Biochemist: The target is a putative PIN family toxin component of a toxin-antitoxin system from the TACK group, possibly a single domain of it: MKIVLDTNVLISALIKEGKPRNLLFEILRNHELVISREILEEVVIIANEPKIQKYVEQENIADFLRDLANSGSFVRIRSRFRAVKEDADDDAVLRTAIDGKASFIVSGDSHLLGMRRFRKVRIVTVAEMLRAFENNSI

The starting nanobody is: QVQLVESGGGLVRPGGSLRLSCAASGSISRFPLMGWYRQAPGKQRELVARITRDGRTNYADSVKGRFTISRDNAKNAVYLQMNSLKPEDTAVYYCNAISLESLIGSYWGQGTQVTVSS

Here is the predicted structure of the unmutated complex.
Amino acid sequence: MKIVLDTNVLISALIKEGKPRNLLFEILRNHELVISREILEEVVIIANEPKIQKYVEQENIADFLRDLANSGSFVRIRSRFRAVKEDADDDAVLRTAIDGKASFIVSGDSHLLGMRRFRKVRIVTVAEMLRAFENNSI
Amino acid sequence: QVQLVESGGGLVRPGGSLRLSCAASGSISRFPLMGWYRQAPGKQRELVARITRDGRTNYADSVKGRFTISRDNAKNAVYLQMNSLKPEDTAVYYCNAISLESLIGSYWGQGTQVTVSS
């Protein structure tokens, strides 16, 4: 399956063990993580905020980004639509999913989750995505 | 390879002002995050200020209200306006840039000395 993780799910996977990190590993091992330059750049920005830096060192951030870049499926965004006027980061996630032909977006963001679906892309929580993997043989 | 060159350092009395400049050899629009760090003798390098491509800023508590970071993508430069300087601000100031292409490490300038002394 082709899956996009929103920026906050990726940051959660970076900073601690838990369901977001387990989901990331499952996708990287058995599925396809769809990423874009725009998503990775937002991860760089958020990971370098003082409140996040108390959980991670610069070396951990660099290793994480390298792992995403080496193991993910890179898409160059070509879409220009605006679907979420209040949050440009949410539009980058949607554009990445559309241009990368993803089946799922995994998010904790209420704006994205409130949509439930965008065109043919389903928008789910971390828990919902993990449950979907358990119900399907991988 | 991108080179960063700092300028504008010098000797200034307490209460004075300096403006640091960081000139890049290439387009800085490719850097999602740029900033200034400083290192005093015998101390670790510490963050002073950061600025994103879209203008979001963060400051160390010790410089808030006195220092202002700005970014001019058209001139390929990042600036640090330093007002109300104190002897504790004496350090070598370094420009820093982070890009996805620099996953092995970030880009650093060679530094410019700032000395605040009577």

How does it sit?

Structural biologist: Against a mostly helical surface. Numbering each chain sequentially, the binder's CDR1 rests P32 on target E41 and L33 on N48. In CDR2, R50 hydrogen-bonds to the N48 backbone, T52 lies against I45, and R53 and R56 form salt bridges with E41 and E42. In CDR3, L100 covers R37, L40 and E41, E101 pairs with R37, and L103 meets R66. All structures and effects here are computed, and none has been confirmed by experiment.

Biochemist: What does P32A do in the binder's CDR1?

Structural biologist: Its predicted effect is negative. The proline sits against target E41, and with alanine the binder has no reliable placement. The ring probably supplies both contact surface and loop rigidity.

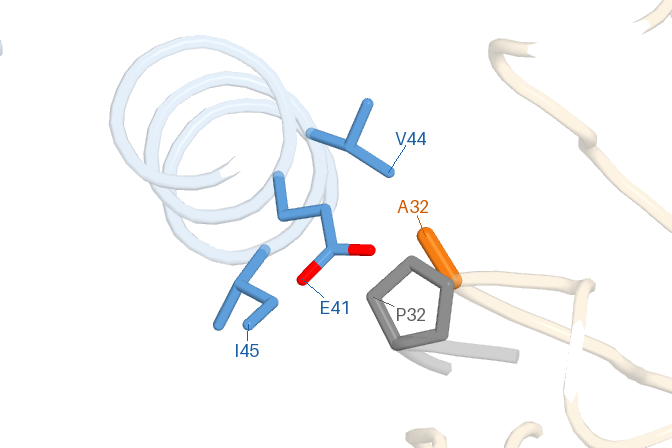
P32A near target E41, V44 and I45, with the old side chain gray, the new one orange and target residues blue. The close-ups each come from a single predicted structure, whose polar contacts are dashed; only those that persist from model to model count as bonds in the text.

Biochemist: And I104E, in CDR3?

Structural biologist: That is predicted to be positive, so it becomes the baseline. The isoleucine only grazes target R66, and the glutamate finds no lasting partner, so the contacts don't explain the gain.

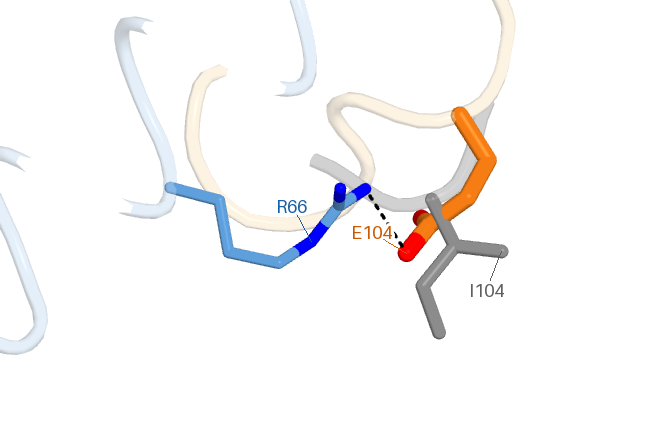
I104E beside target R66.

Biochemist: What about R53K, in CDR2?

Structural biologist: The predicted effect is positive, and K53 is kept. Lysine preserves the salt bridge to target E41, though it lies near the similarly charged R37, and binder R56 loses a bridge to target D89. Either positive side chain can serve E41; why lysine does better is unclear.

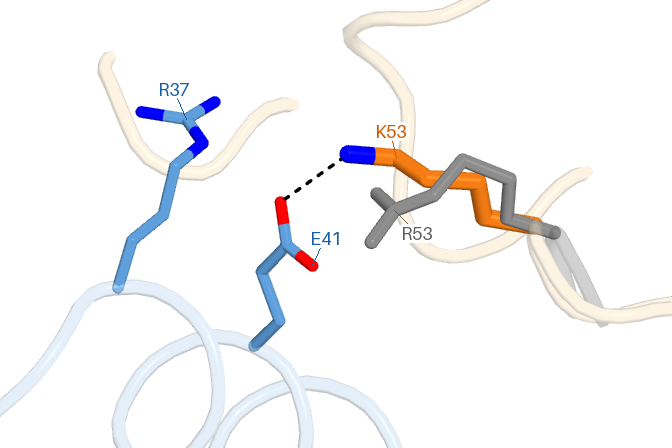
R53K with target R37 and E41.

Biochemist: Suppose K53R is combined with I98L in CDR3.

Structural biologist: The prediction is negative. In the baseline, K53 pairs with target E41 and I98 lies against V44, whereas the mutant's position is uncertain. Undoing the lysine gain may contribute, as may the altered branching at 98, but the two can't be separated.

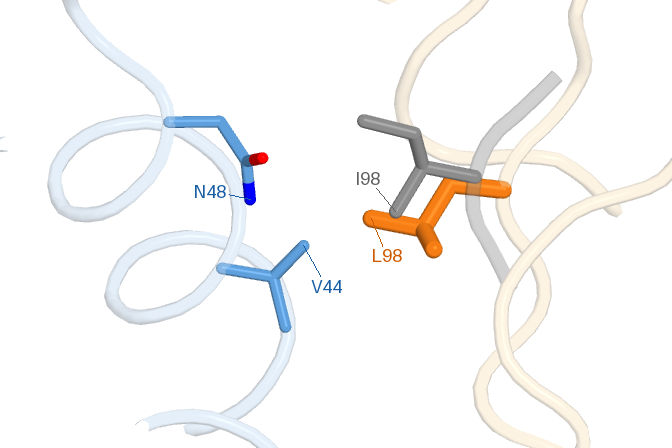
I98L with target V44 and N48.

Biochemist: How does R30Y/S102L fare, in CDR1 and CDR3?

Structural biologist: Its predicted effect is strongly negative, and we stay with the baseline. Binder R30 merely brushes target R37, and S102 has no regular partner, yet the mutant has no dependable docking. Such sparse contacts don't account for that.

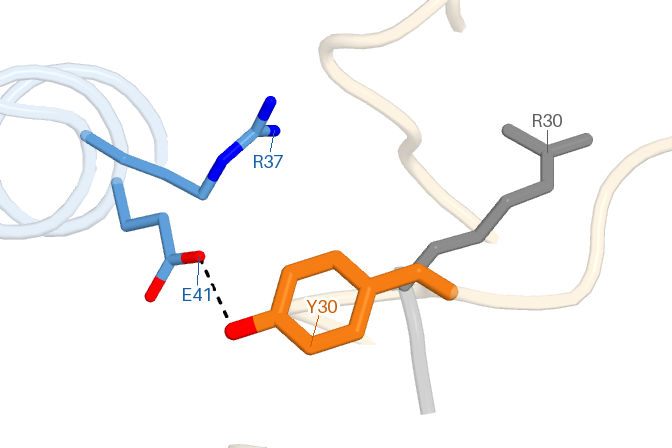
R30Y near target R37 and E41.

Biochemist: What happens with T52Y, in CDR2?

Structural biologist: A large negative effect is predicted. The small threonine fits against target I45, while tyrosine leaves the binding mode unresolved. I infer that there is too little room for an aromatic ring.

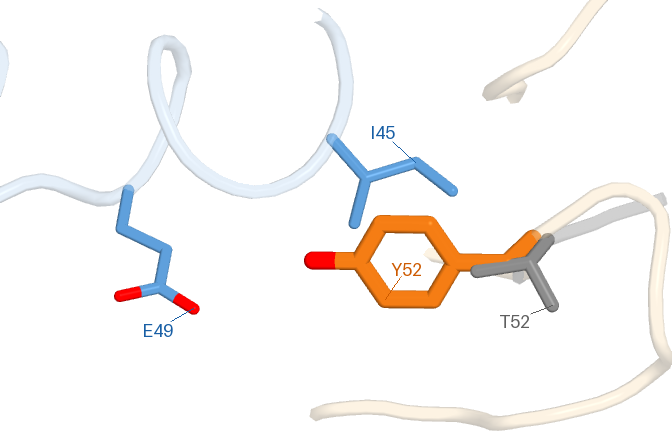
T52Y, laid onto the earlier design's pose, with target I45 and E49.

Biochemist: And E104V/S106G, both in CDR3?

Structural biologist: This one is positive in the prediction, and both substitutions carry forward. V104 lies against target Q58 and E59, where glutamate had no stable contact. Binder L103 also picks up V44 and I61, a good hydrophobic match. Position 106 makes no steady contact either way, but glycine could help the loop settle, so valine can't take sole credit.

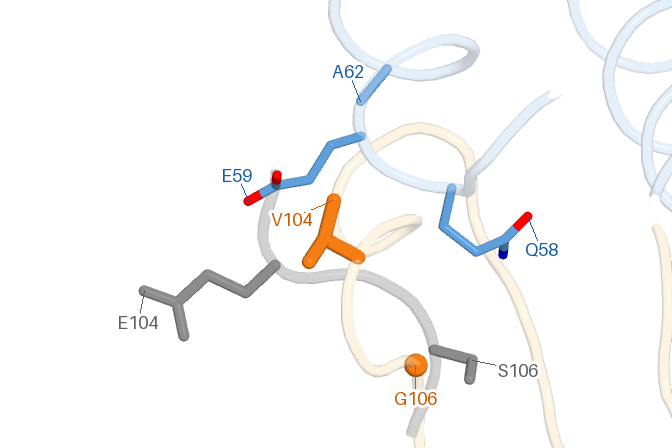
E104V/S106G with target Q58, E59 and A62.

Biochemist: What does L103M do in that loop?

Structural biologist: It comes out negative in the prediction. Leucine touches target V44, I61 and A62, and its backbone hydrogen-bonds to Q58. Methionine keeps the packing and reaches L65, but the hydrogen bond goes, as does binder R50's packing on target N48. The extra reach apparently doesn't repay those losses.

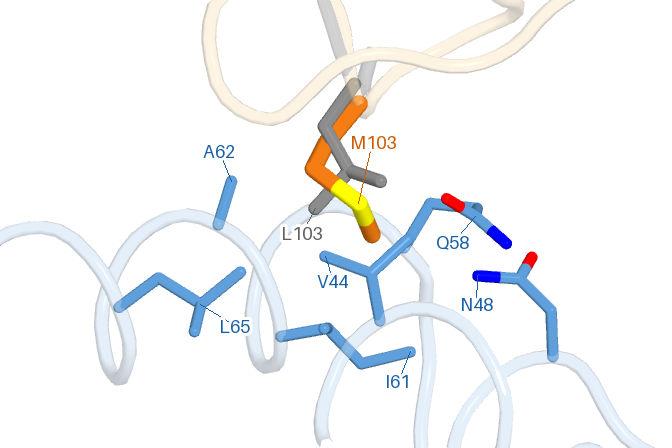
L103M among target V44, N48, Q58, I61, A62 and L65.

Biochemist: And the pair S102R/L103M?

Structural biologist: The predicted effect is heavily negative. The hold of L103 around target V44 and I61 gives way to an uncertain arrangement. Methionine alone costs less, so arginine at 102 seems to add harm in this setting, although the serine it replaces has no steady contact.

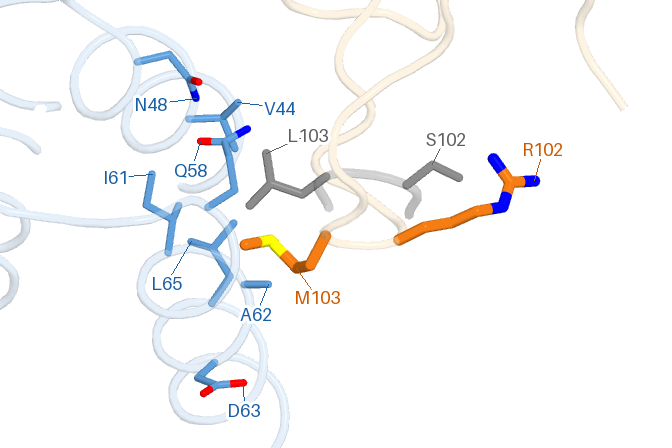
S102R/L103M, laid onto the earlier design's pose, near target V44, Q58, I61, A62, D63 and L65.

Biochemist: What about I98T/L100D, also in CDR3?

Structural biologist: That has a large negative predicted effect. I98 only skims target V44, N48 and Q58, but L100 nestles among R37, L40, E41 and V44, and the mutant cannot be placed with confidence. Aspartate would put a charge against nonpolar surface and near E41, a plausible cause, though threonine may contribute.

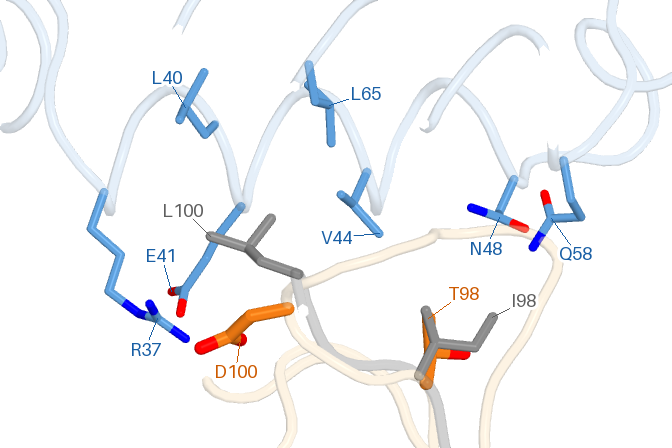
I98T/L100D, laid onto the earlier design's pose, with target R37, L40, E41, V44, N48 and Q58.

Biochemist: How about T52I/L100W, spanning CDR2 and CDR3?

Structural biologist: Strongly negative, by the prediction. T52 on target I45 and L100 in the patch around L40 both become bulkier, and no trustworthy complex emerges. Crowding at either site could be responsible, even with hydrophobic replacements.

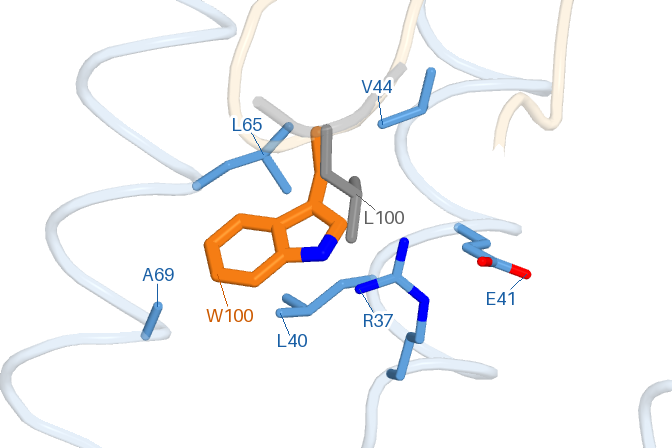
L100W with target R37, L40, E41, V44, L65 and A69.

Biochemist: And R50Q/R56D, in CDR2?

Structural biologist: The predicted effect is negative. Q50 hardly reaches target N48, whose backbone the arginine hydrogen-bonds to, and D56 gives up the salt bridge with E42, as expected for two acids. Binder L47 gains contact with target P50, which seems insufficient to compensate.

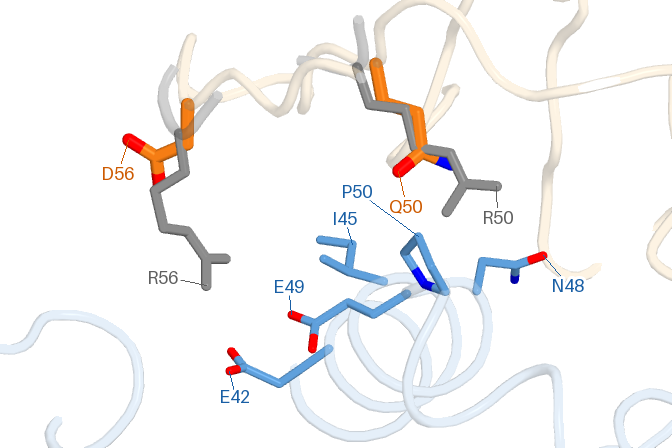
R50Q/R56D with target E42, I45, N48, E49 and P50.

Biochemist: What does L33T do in CDR1?

Structural biologist: It is sharply negative in the prediction. Leucine leans on target N48, and with threonine the binder's orientation is in doubt. A shorter, more polar side chain probably fails to fill that space.

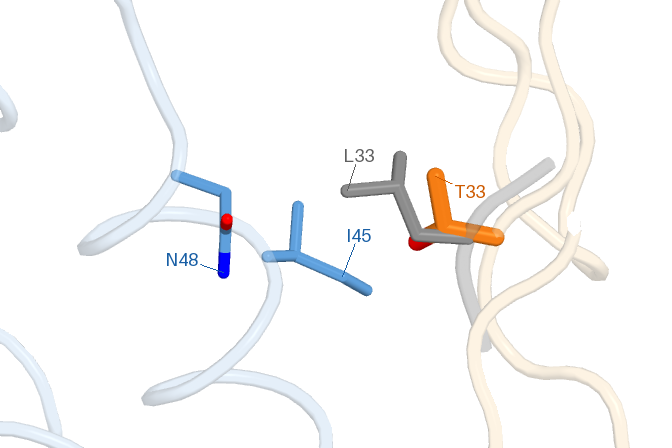
L33T, laid onto the earlier design's pose, with target I45 and N48.

Biochemist: Take I98V/L103T, in CDR3.

Structural biologist: A negative effect is predicted. V98 still only grazes target V44 and N48. T103 touches V44 and L65 but loses I61, A62 and the hydrogen bond to Q58. Binder R50 also stops packing on N48, and K53 comes close to target R37. The smaller pair seems to cover this surface less well.

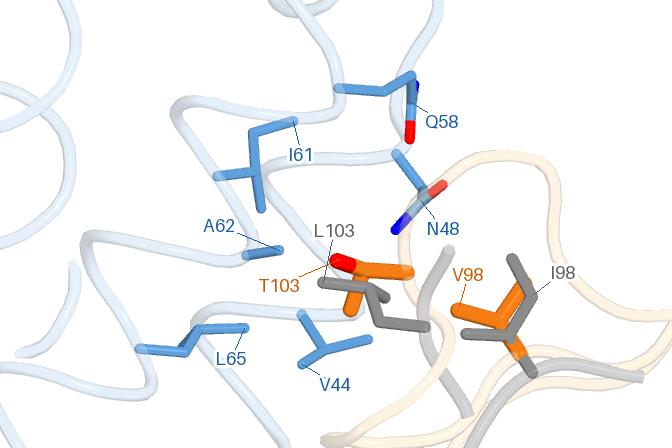
I98V/L103T with target V44, N48, Q58, I61, A62 and L65.

Biochemist: And I98H/L103M?

Structural biologist: The predicted effect is positive, making this the baseline. H98 packs against target V44 and N48, which isoleucine only skimmed, while M103 has no persistent contact. The interface rearranges: binder L33 gains I45, L47 gains P50, R50 moves its backbone hydrogen bond from N48 to I45, and L100 lets go of V44. Since L103M alone is negative on the same background, histidine appears to make the difference, at least alongside methionine. Its polar ring plausibly suits a spot bordered by both valine and asparagine.

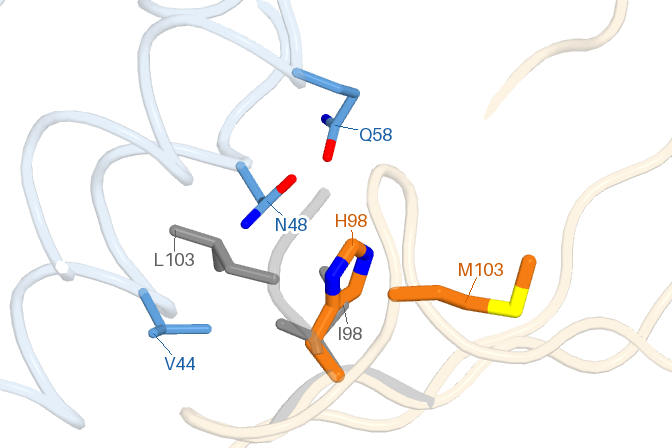
I98H/L103M, with the old binder laid onto the new pose, near target V44, N48 and Q58.

Biochemist: What about the binder's N58D/S102R, in CDR2 and CDR3?

Structural biologist: That is predicted to be negative. Neither position holds the target before or after. Binder M103 gains contacts with V44, N48 and L65, but E101 loses its salt bridge to R37 and G105 its backbone hydrogen bond to target Q58. The cost may come indirectly, through a shift in CDR3.

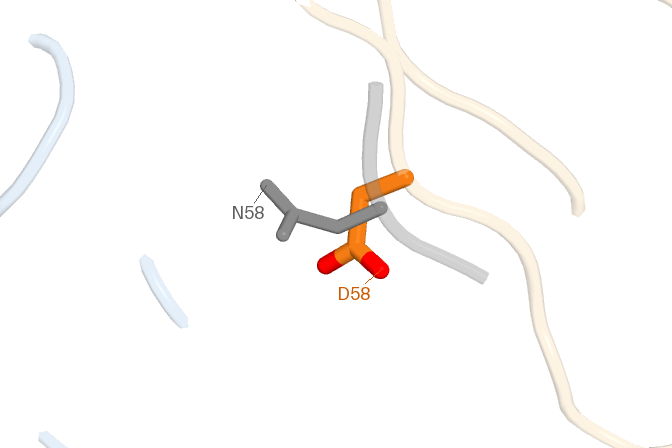
Binder N58D, with no target residue close enough to be drawn.

Biochemist: How does R50Y/E101Y fare, in those same loops?

Structural biologist: The predicted effect is large and negative. Y50 lies against target N48 and E49 instead of hydrogen-bonding to I45, and Y101 has no replacement for the salt bridge to R37. The binder's L33, H98 and G105 also lose their contacts with I45, N48 and Q58, respectively. Aromatic packing looks like a poor trade for these polar anchors, though neither substitution is isolated.

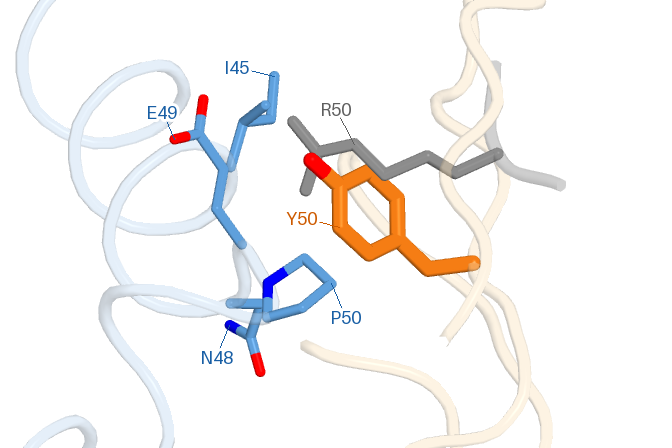
R50Y with target I45, N48, E49 and P50.

Biochemist: And N58D/G105E, again in CDR2 and CDR3?

Structural biologist: Negative, according to the prediction. Binder D58 has no steady partner, E105 loses glycine's backbone hydrogen bond to target Q58, and V104 stops packing on Q58 too. L100 and M103 gain hydrophobic contacts without rescuing it. Glycine may permit a backbone shape that glutamate resists, but N58D could share the blame.

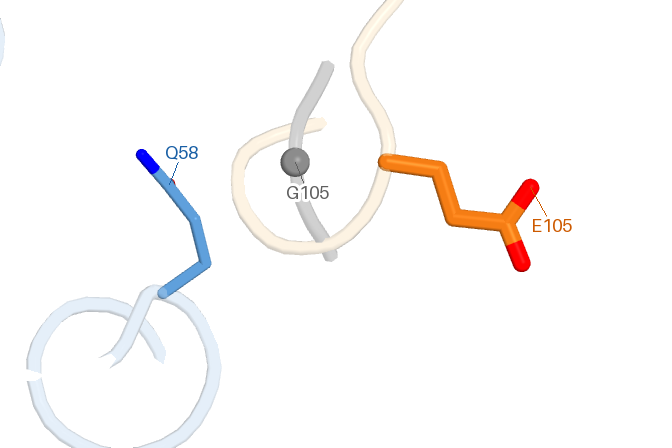
G105E beside target Q58.

Biochemist: Which design is best overall?

Structural biologist: The one carrying R53K/I98H/L103M/I104V/S106G relative to the start. It is predicted to be far better than the starting design, with a confidently modelled interface. Its sequence is: QVQLVESGGGLVRPGGSLRLSCAASGSISRFPLMGWYRQAPGKQRELVARITKDGRTNYADSVKGRFTISRDNAKNAVYLQMNSLKPEDTAVYYCNAHSLESMVGGYWGQGTQVTVSS

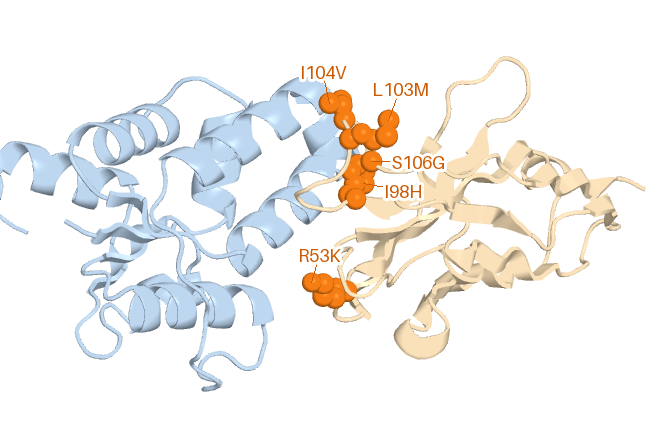
The whole final complex, with the target pale blue, the binder pale orange and side chains that differ from the start as orange spheres.

Biochemist: So what does this target want from a binder?

Structural biologist: The predictions favor close packing along the target helix from R37 to N48, with complementary charges beside it. Around target I45, that means the binder's P32, L33 and a small T52, with R50 hydrogen-bonding to the backbone. L100 supplies a medium-sized hydrophobic side chain near target L40, and H98 a ring against V44 and N48. Positive K53 and R56 meet target E41 and E42, while negative E101 meets R37. At the edges, binder L47 rests on target P50, and V104 and G105 hold the region around target Q58.

The predictions argue against an aromatic ring at binder position 52 and against trimming P32 or L33. Less certainly, because the evidence comes from paired substitutions, they disfavor charge or extra bulk at 100, larger residues at 102, and giving up R50, R56, E101 or G105. Added hydrophobic contact from CDR3 is not reliably a gain when it comes with the loss of a hydrogen bond or salt bridge.